The target is a bacterial MoaD/ThiS family protein.

Target sequence: MSVIKVSCKYFTTVLGATKKDGEIVEFQPGKTVQEFLDFMSAKYGDGFSRNIYAEGTMRGEKFRTPNIYLNKRRIQWVQDFPKGVQTIVGDGDEFWFGLIVGGGSF

Starting binder sequence: GIEYDILKKREKPELNATLYLLRSEEDDKFYIGWKYNGSDVLMMYQVNDYPGGDFIEEEEDAIAKFEAL

Here is the predicted structure of the unmutated complex.
């Protein structure tokens, strides 16, 4: 069984959870983005998970929206990622967690 | 949290997903969302190339875009 190597970069409040600005993470091939996010959330705890999702409601129905980029594109945009968080993670993929662009400072 | 009102929704059984036409309660902008059945993760349809690729200013334009999908 081989492993894949995934590059991670951490921004803003996510830095507080990881205590580093980036790393290479070994992972199993054939896993989804959602499975990778779950793995990372287990690794770094709920401080990480709370900062990579925005939570909300649609007329009382709860949802969450990931604030991540995969290979320089926002995971949330269905045109770029037709399977969304079910996209398979590949060797050499690069994730950006918590990057804030276009909105100015919080 | 983010608060949306749902103006319209349409099931897409072939994609195992539901499309939503949403209005943000905070800024009155309109968004098109996607949720795959069984997931609590809201995905967005990018409606404009530039600027602000994920919202529409006017309800009539948002309805027209939603109906085209």
């Amino acid at each position: 069984m081989s492993v894949i190597k995934v590059s991670c970069k951490y921004f803003t409040t996510v830095l507080g959870a990881t205590k580093k600005d980036g790393e290479i993470v070994e992972f199993q091939p054939g896993k989804t983005v959602q499975e990778f996010l779950d793995f990372m959330s287990a690794k770094y705890g709920d401080g990480f998970s709370r900062n990579i999702y925005a939570e909300g409601t649609m007329r009382g129905e709860k949802f969450r929206t990931p604030n991540i980029y995969l290979n320089k594109r926002r995971i949330q945009w269905v045109q770029d990622f037709p399977k969304g968080v079910q996209t398979i993670v590949g060797d050499g993929d690069e994730f950006w967690f918590g990057l804030i662009v276009g909105g100015g400072s919080f | 949290g983010i608060e949306y009102d749902i103006l319209k929704k349409r099931e897409k059984p072939e994609l195992n997903a539901t499309l939503y036409l949403l209005r943000s309660e905070e800024d009155d902008k309109f968004y098109i969302g996607w949720k795959y059945n069984g997931s609590d993760v809201l995905m967005m349809y990018q409606v404009n190339d530039y600027p602000g690729g994920d919202f529409i200013e006017e309800e009539e334009d948002a309805i027209a875009k939603f109906e085209a999908l």

All structures and binding effects here are model predictions, not experimental measurements.

How does the binder mutant I2K+Y20I+L42M compare with the starting design? Loop residue I2 pairs its backbone with target E55 and T57 and touches F63. Strand residues Y20 and L42 meet target M58, and L42 also contacts F63 and the R64 backbone.

Prediction: It ranks far higher and becomes the current lead. K2 retains the T57 pairing, I20 still meets M58, and M42 adds a backbone hydrogen bond to target T65. The nonpolar replacements may fit better around M58, but none of the three can be credited separately.

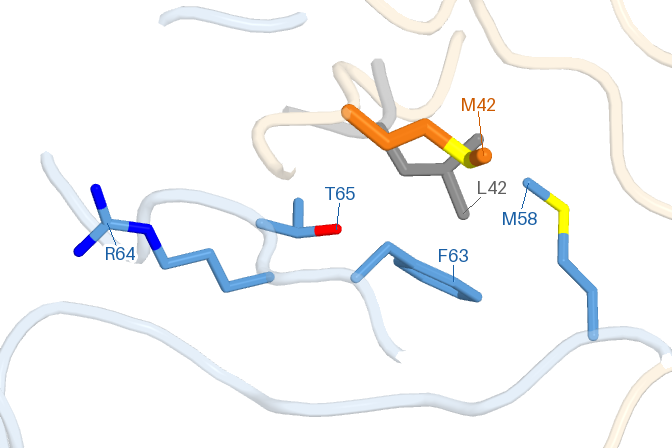
L42M is shown with the old side chain in gray, the new one in orange, and target M58, F63, R64 and T65 in blue. Here and below, any dashes link polar atoms that lie close in one sampled model; the text goes by what most predictions agree on, which may be fewer bonds.

What does Y4K+I6H+M42F do to the current lead? These binder strand residues cover a hydrophobic patch on the target: Y4 touches F63, I6 touches M58 and R59, and M42 touches M58 and F63.

Prediction: The mutant ranks far lower, and the model cannot place it reliably. Adding polar groups and a rigid ring to one patch may spoil its fit.

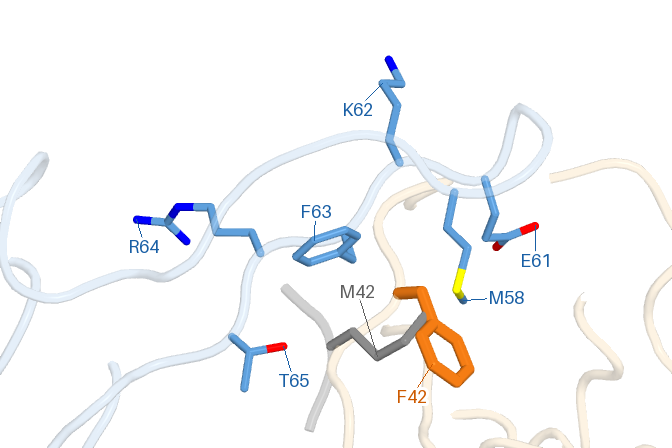
M42F is shown with target M58, F63, R64 and T65.

How does M43F+M44R+Q46V fare? Binder strand residue M43 sits among target P66, I75, Q76, G84 and V85. M44 touches target T65, and loop residue Q46 touches W77.

Prediction: Predicted affinity is much lower. F43 and V46 keep the same neighbors, while R44 hydrogen-bonds to the target F106 backbone but lies near R74. Repulsion between the arginines is a plausible cause, as is crowding by F43.

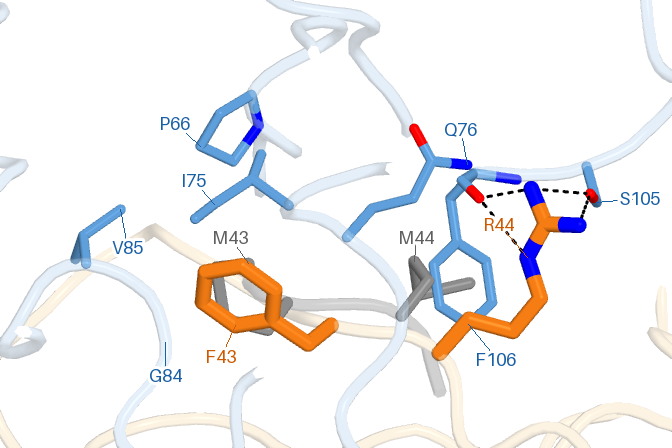
M43F and M44R are shown with target P66, I75, V85 and F106.

What follows from I6D+L15S+D54T? I6 lies against target M58 and R59. In the binder's loops, L15 contacts target K83 and Q86, while D54 forms a salt bridge with R74 and a hydrogen bond with S105.

Prediction: The mutant ranks lower. D6 gains a salt bridge to target R59 as binder D5 loses its own, S15 disengages, and T54 trades its partners for target W77 and G104. The new contacts apparently do not make up for the old.

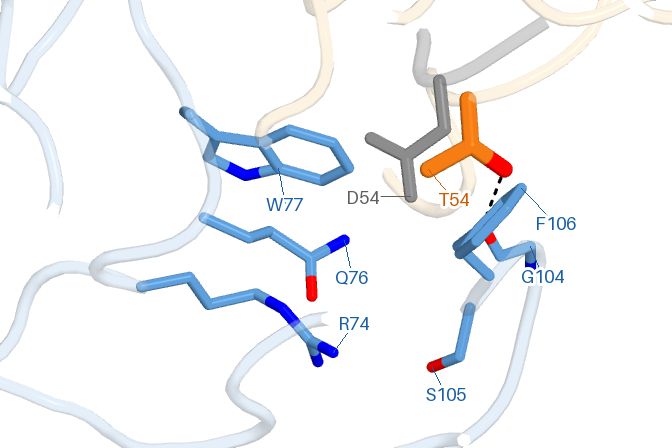
D54T is shown with target R74, W77, G104 and S105.

What is the effect of K35M+V41Y+Q46F? Binder strand residue K35 touches target M58 and forms a salt bridge with E61. Loop residues V41 and Q46 rest against target R64 and W77, respectively.

Prediction: The combination is computed to be strongly unfavorable. Y41 reaches widely, hydrogen-bonding to target D38, Y53 and R64, and F46 stays on W77, but M35 cannot form the salt bridge. That loss may contribute, and more contacts evidently need not mean a better design.

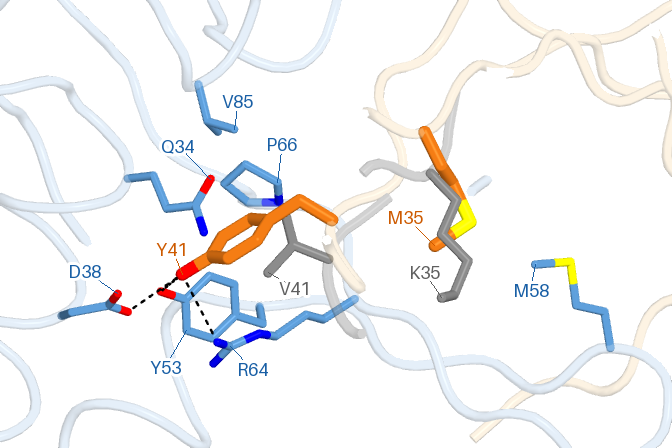
V41Y and K35M are shown with target D38, Y53, M58 and R64.

Where does W34I+V41E+G52V rank? Binder strand residue W34 touches target P82, V41 touches R64, and loop residue G52 has no lasting partner on the target.

Prediction: It ranks lower. I34 meets target V78, E41 only grazes R64 without forming a salt bridge, and V52 brushes G102 and G103. Binder Y36 also exchanges its hydrogen bonds to the target K83 and V85 backbone for one to P82, which may be a poorer arrangement.

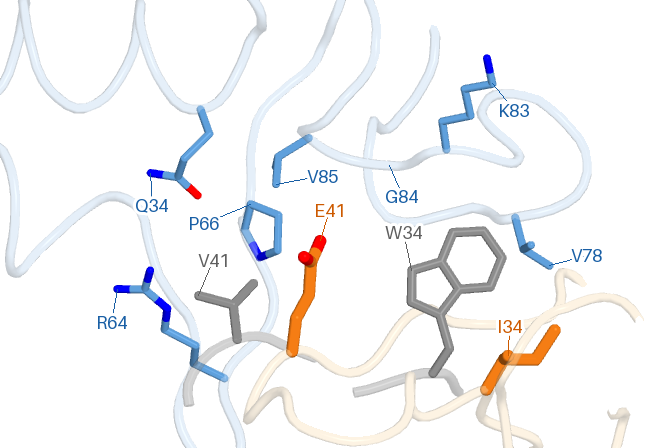
V41E and W34I are shown with target R64, P66, V78 and V85.

What happens with I6A alone? I6, in the binder's first strand, contacts target M58 and R59.

Prediction: The rank is essentially unchanged, and the current lead stays. A6 only skims those residues, suggesting that a large side chain is dispensable here.

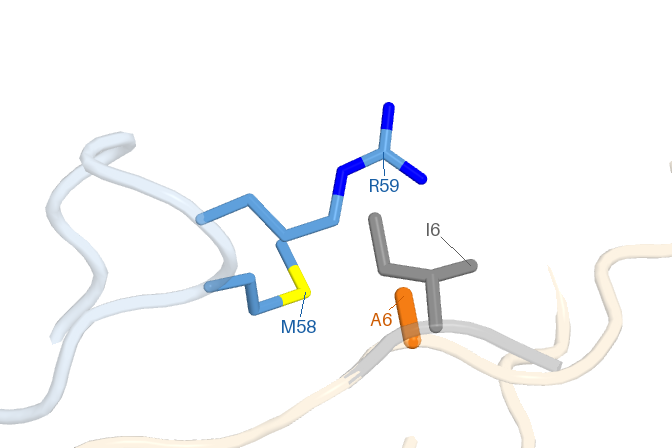
I6A is shown with target M58 and R59.

How does D5I+I20E+P51L compare? Binder strand residue D5 forms a salt bridge with target R59, I20 leans on M58, and loop residue P51 makes no consistent target contact.

Prediction: These replacements are predicted to impair binding severely, and no dependable binding arrangement emerges. Placing a carboxylate against nonpolar M58 could be costly, though the other replacements may share the blame.

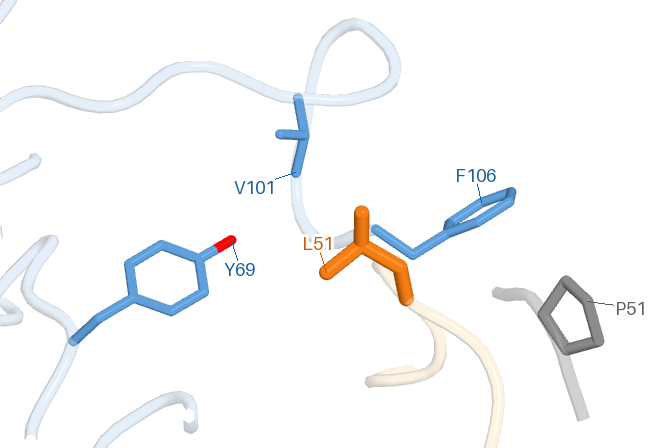
P51L is shown near target Y69, V101 and F106, with the mutant overlaid on the earlier design's pose.

What does Y36S+M42E+Q46Y do? Binder strand residue Y36 hydrogen-bonds to the backbone of target K83 and V85 and lies against V85 and Q86. M42 covers target M58 and F63, and Q46 touches W77.

Prediction: The mutant ranks far lower, with its position on the target uncertain. Serine probably lacks tyrosine's reach, and glutamate would bring charge into the hydrophobic patch.

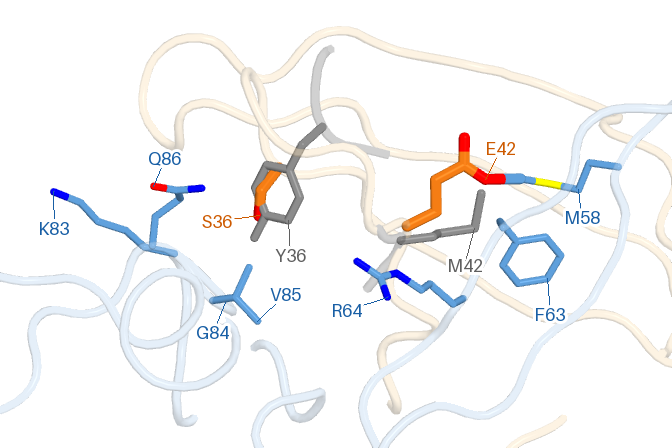
M42E and Y36S are shown with target M58, F63, K83 and V85.

What is the result of K2E+I6A+M42L? Binder K2 pairs with the target T57 backbone, I6 contacts M58 and R59, and M42 contacts M58 and F63.

Prediction: Predicted affinity is lower. E2 keeps the backbone pairing and A6 still touches M58, but L42 loses M58 while retaining F63. Since I6A alone was neutral, the cost may come from the charge reversal near target E55 or from thinner combined coverage of M58.

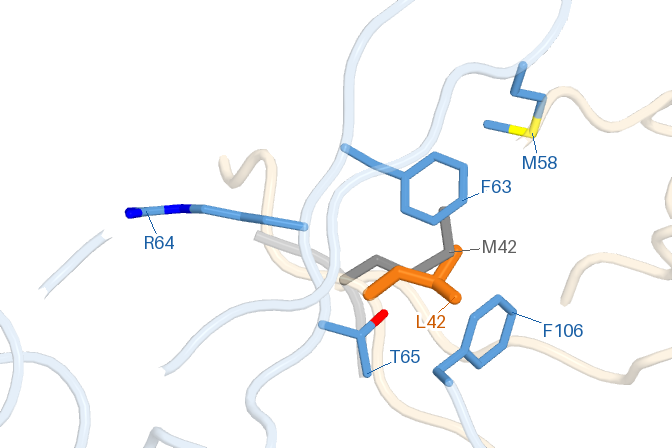
M42L is shown with target M58, F63, R64 and T65.

What does D5N change? D5, in the binder's first strand, forms a salt bridge with target R59.

Prediction: The mutant ranks about level with the current lead, which is kept. N5 has no persistent target contact, so this salt bridge seems to add little.

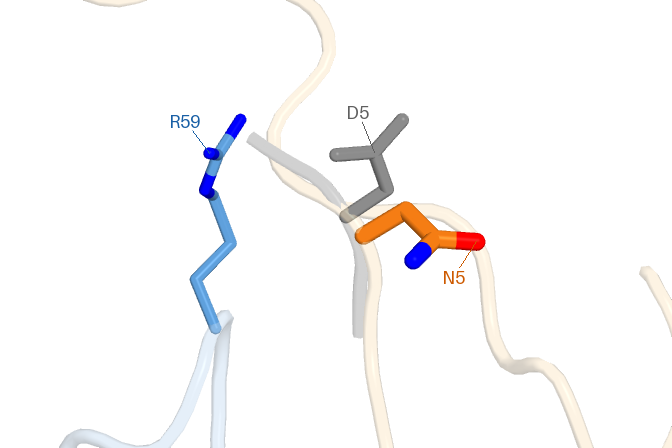
D5N is shown with target R59.

How does W34L fare? The indole of W34, in the binder's third strand, rests on target P82.

Prediction: It is predicted to improve binding greatly, and this mutant becomes the current lead. L34 only grazes target P82 and K83, but elsewhere binder K2 gains contact with F106, Y4 pairs with the R59 backbone, and M44 hydrogen-bonds to T65. Removing the bulky ring may let the binder settle more closely. The earlier W34I came with other replacements, so it remains unclear whether leucine's particular shape matters.

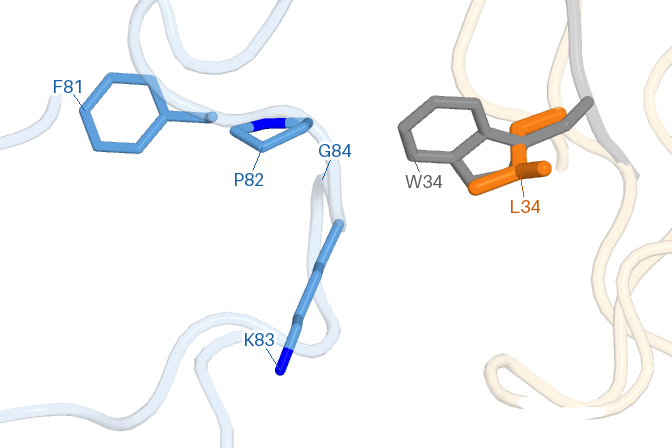
W34L is shown with target F81, P82, K83 and G84.

What is the effect of D40T? Binder loop residue D40 meets target R64 through both backbone pairing and a salt bridge.

Prediction: There is no appreciable change in rank, and the replacement is not carried forward. T40 preserves the pairing and hydrogen-bonds to R64, so a neutral polar group appears sufficient.

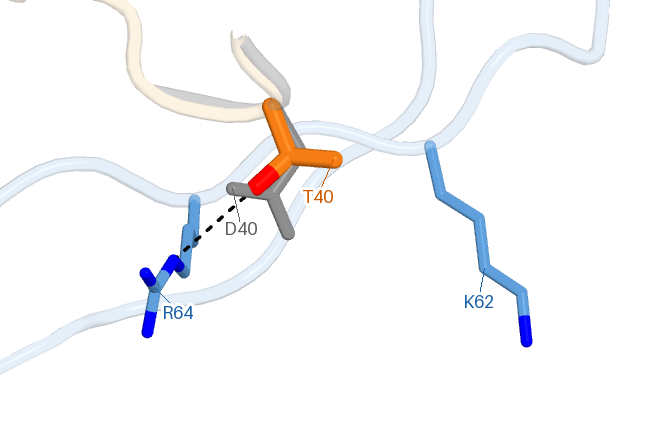
D40T is shown with target K62 and R64.

What happens with M42L alone? Binder M42 lies against target M58 and F63, and its backbone bonds to R64 and T65.

Prediction: The mutant is computed to be neutral, so M42 stays. L42 keeps all these contacts, suggesting that either aliphatic side chain serves. This hints that the first mutant's gain owed more to I2K or Y20I, although position 34 has since changed.

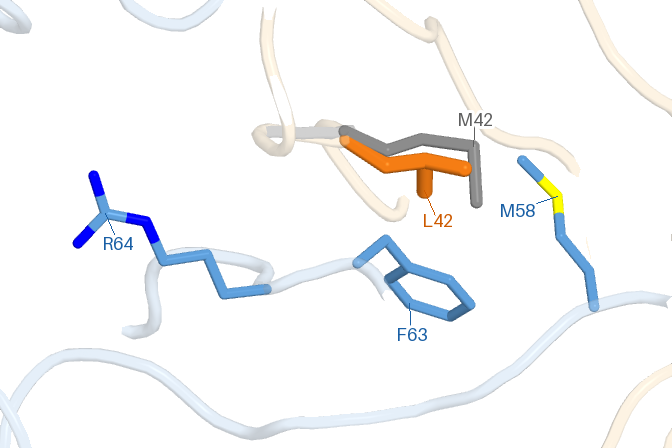
M42L is shown with target M58, F63 and R64.

Where does M43F+V47F+L69I rank? Binder M43 nestles among target P66, I75, Q76, G84 and V85. Loop residue V47 brushes target W77 and V78, and terminal L69 contacts V78.

Prediction: It ranks far lower. F43 keeps its neighbors, but F47 and I69 do not hold onto the target, and binder L15 loses K83 and Q86. Both mutants containing M43F fare badly, so this site may prefer a flexible chain to a ring, though neither isolates that replacement.

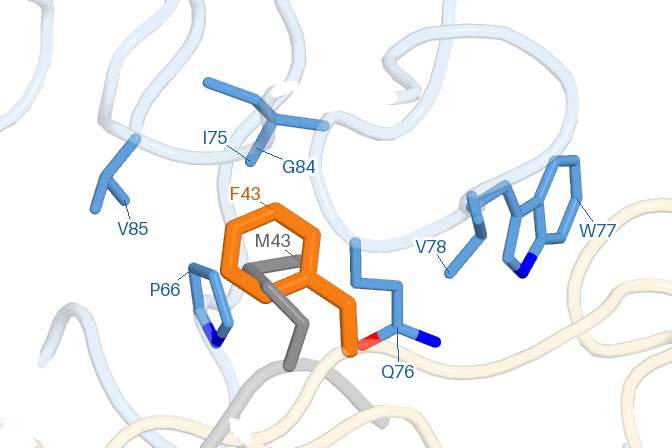
M43F is shown with target P66, I75, Q76, G84 and V85.

What follows from D54N? Binder loop residue D54 forms a salt bridge with target R74 and a hydrogen bond with S105.

Prediction: Predicted affinity is about the same, and the current lead stands. N54 hydrogen-bonds to R74 and touches target F106, which apparently compensates for the missing charge.

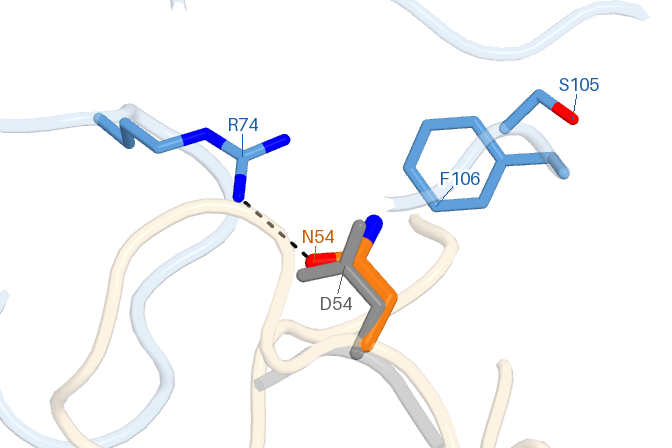
D54N is shown with target R74, S105 and F106.

How does Y36V compare? Binder Y36 lies along target V85 and Q86 and hydrogen-bonds to the K83 and V85 backbone.

Prediction: This single replacement is computed to be highly unfavorable. V36 loses hold of the target, and distant contacts made by binder K2, Y4 and I6 also disappear. Tyrosine's long ring and hydroxyl probably anchor the binder, consistent with the poor showing of the mutant containing Y36S.

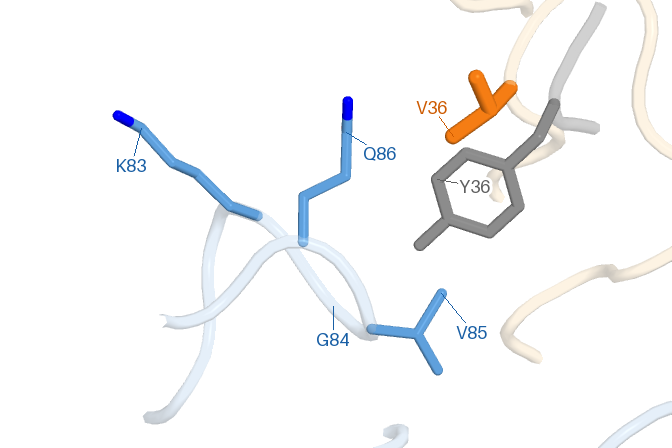
Y36V is shown with target K83, G84, V85 and Q86.

What does L69K do? L69, at the binder's C terminus, touches target V78.

Prediction: It is predicted to impair binding. K69 makes no lasting target contact, probably because a charged side chain favors water over valine. The isoleucine tried earlier also lost V78, so shape may matter along with hydrophobicity.

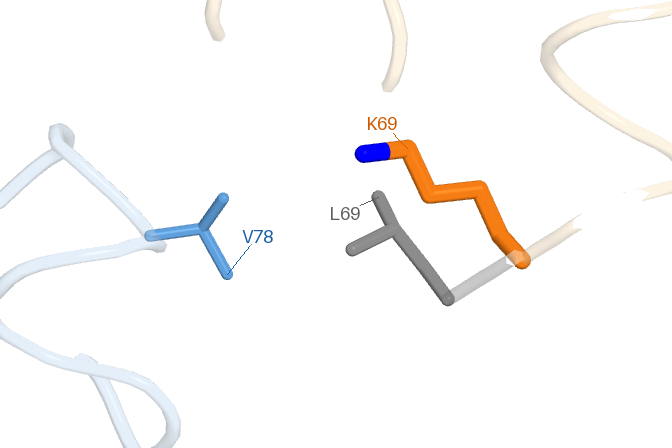
L69K is shown with target V78.

What is the result of Y4K alone? Binder strand residue Y4 pairs its backbone with target T57 and R59, and its ring meets F63 and F106.

Prediction: The mutant ranks lower. K4 keeps the backbone pairing but loses both phenylalanines, suggesting that the aromatic contact has value of its own.

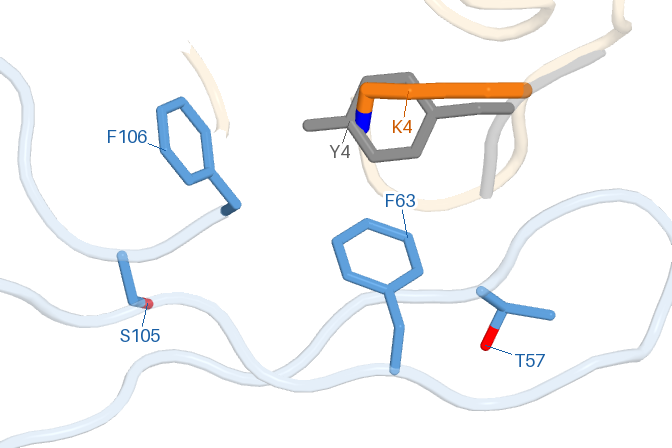
Y4K is shown with target T57, F63, S105 and F106.

The best design overall is I2K+Y20I+W34L+L42M, which ranks far higher than the start and has a confidently modelled interface.

Final binder sequence: GKEYDILKKREKPELNATLILLRSEEDDKFYIGLKYNGSDVMMMYQVNDYPGGDFIEEEEDAIAKFEAL

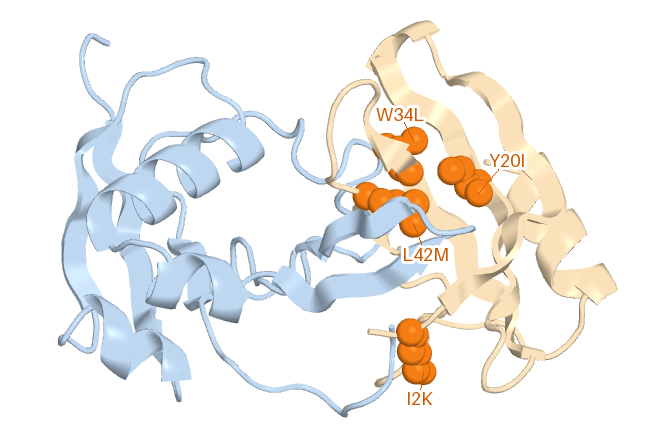
The final complex is shown with the target in pale blue, the binder in pale orange, and side chains that differ from the start as orange spheres.

The predictions favor a binder that pairs its backbone with target T57, R59, R64, Q76 and V78 and covers the hydrophobic patch at M58 and F63. On the binder, this means an aromatic side chain at position 4, methionine or leucine at 42, and probably a nonpolar one at 20. Tyrosine at 36, reaching the target's K83 to Q86 loop, is the most clearly supported anchor. Leucine is much preferred to tryptophan at 34, and leucine at 69 suits target V78. Methionine at 43 and lysine at 2 and 35 look worth keeping, though that evidence comes only from combined replacements.

Binder positions 5, 40 and 54 each accept a neutral polar residue in place of aspartate, and position 6 accepts alanine. The predictions argue against short side chains at 36 and lysine at 4 or 69. More tentatively, they disfavor acidic residues at 20 or 42, a ring at 43, and a positive charge at 44 beside target R74.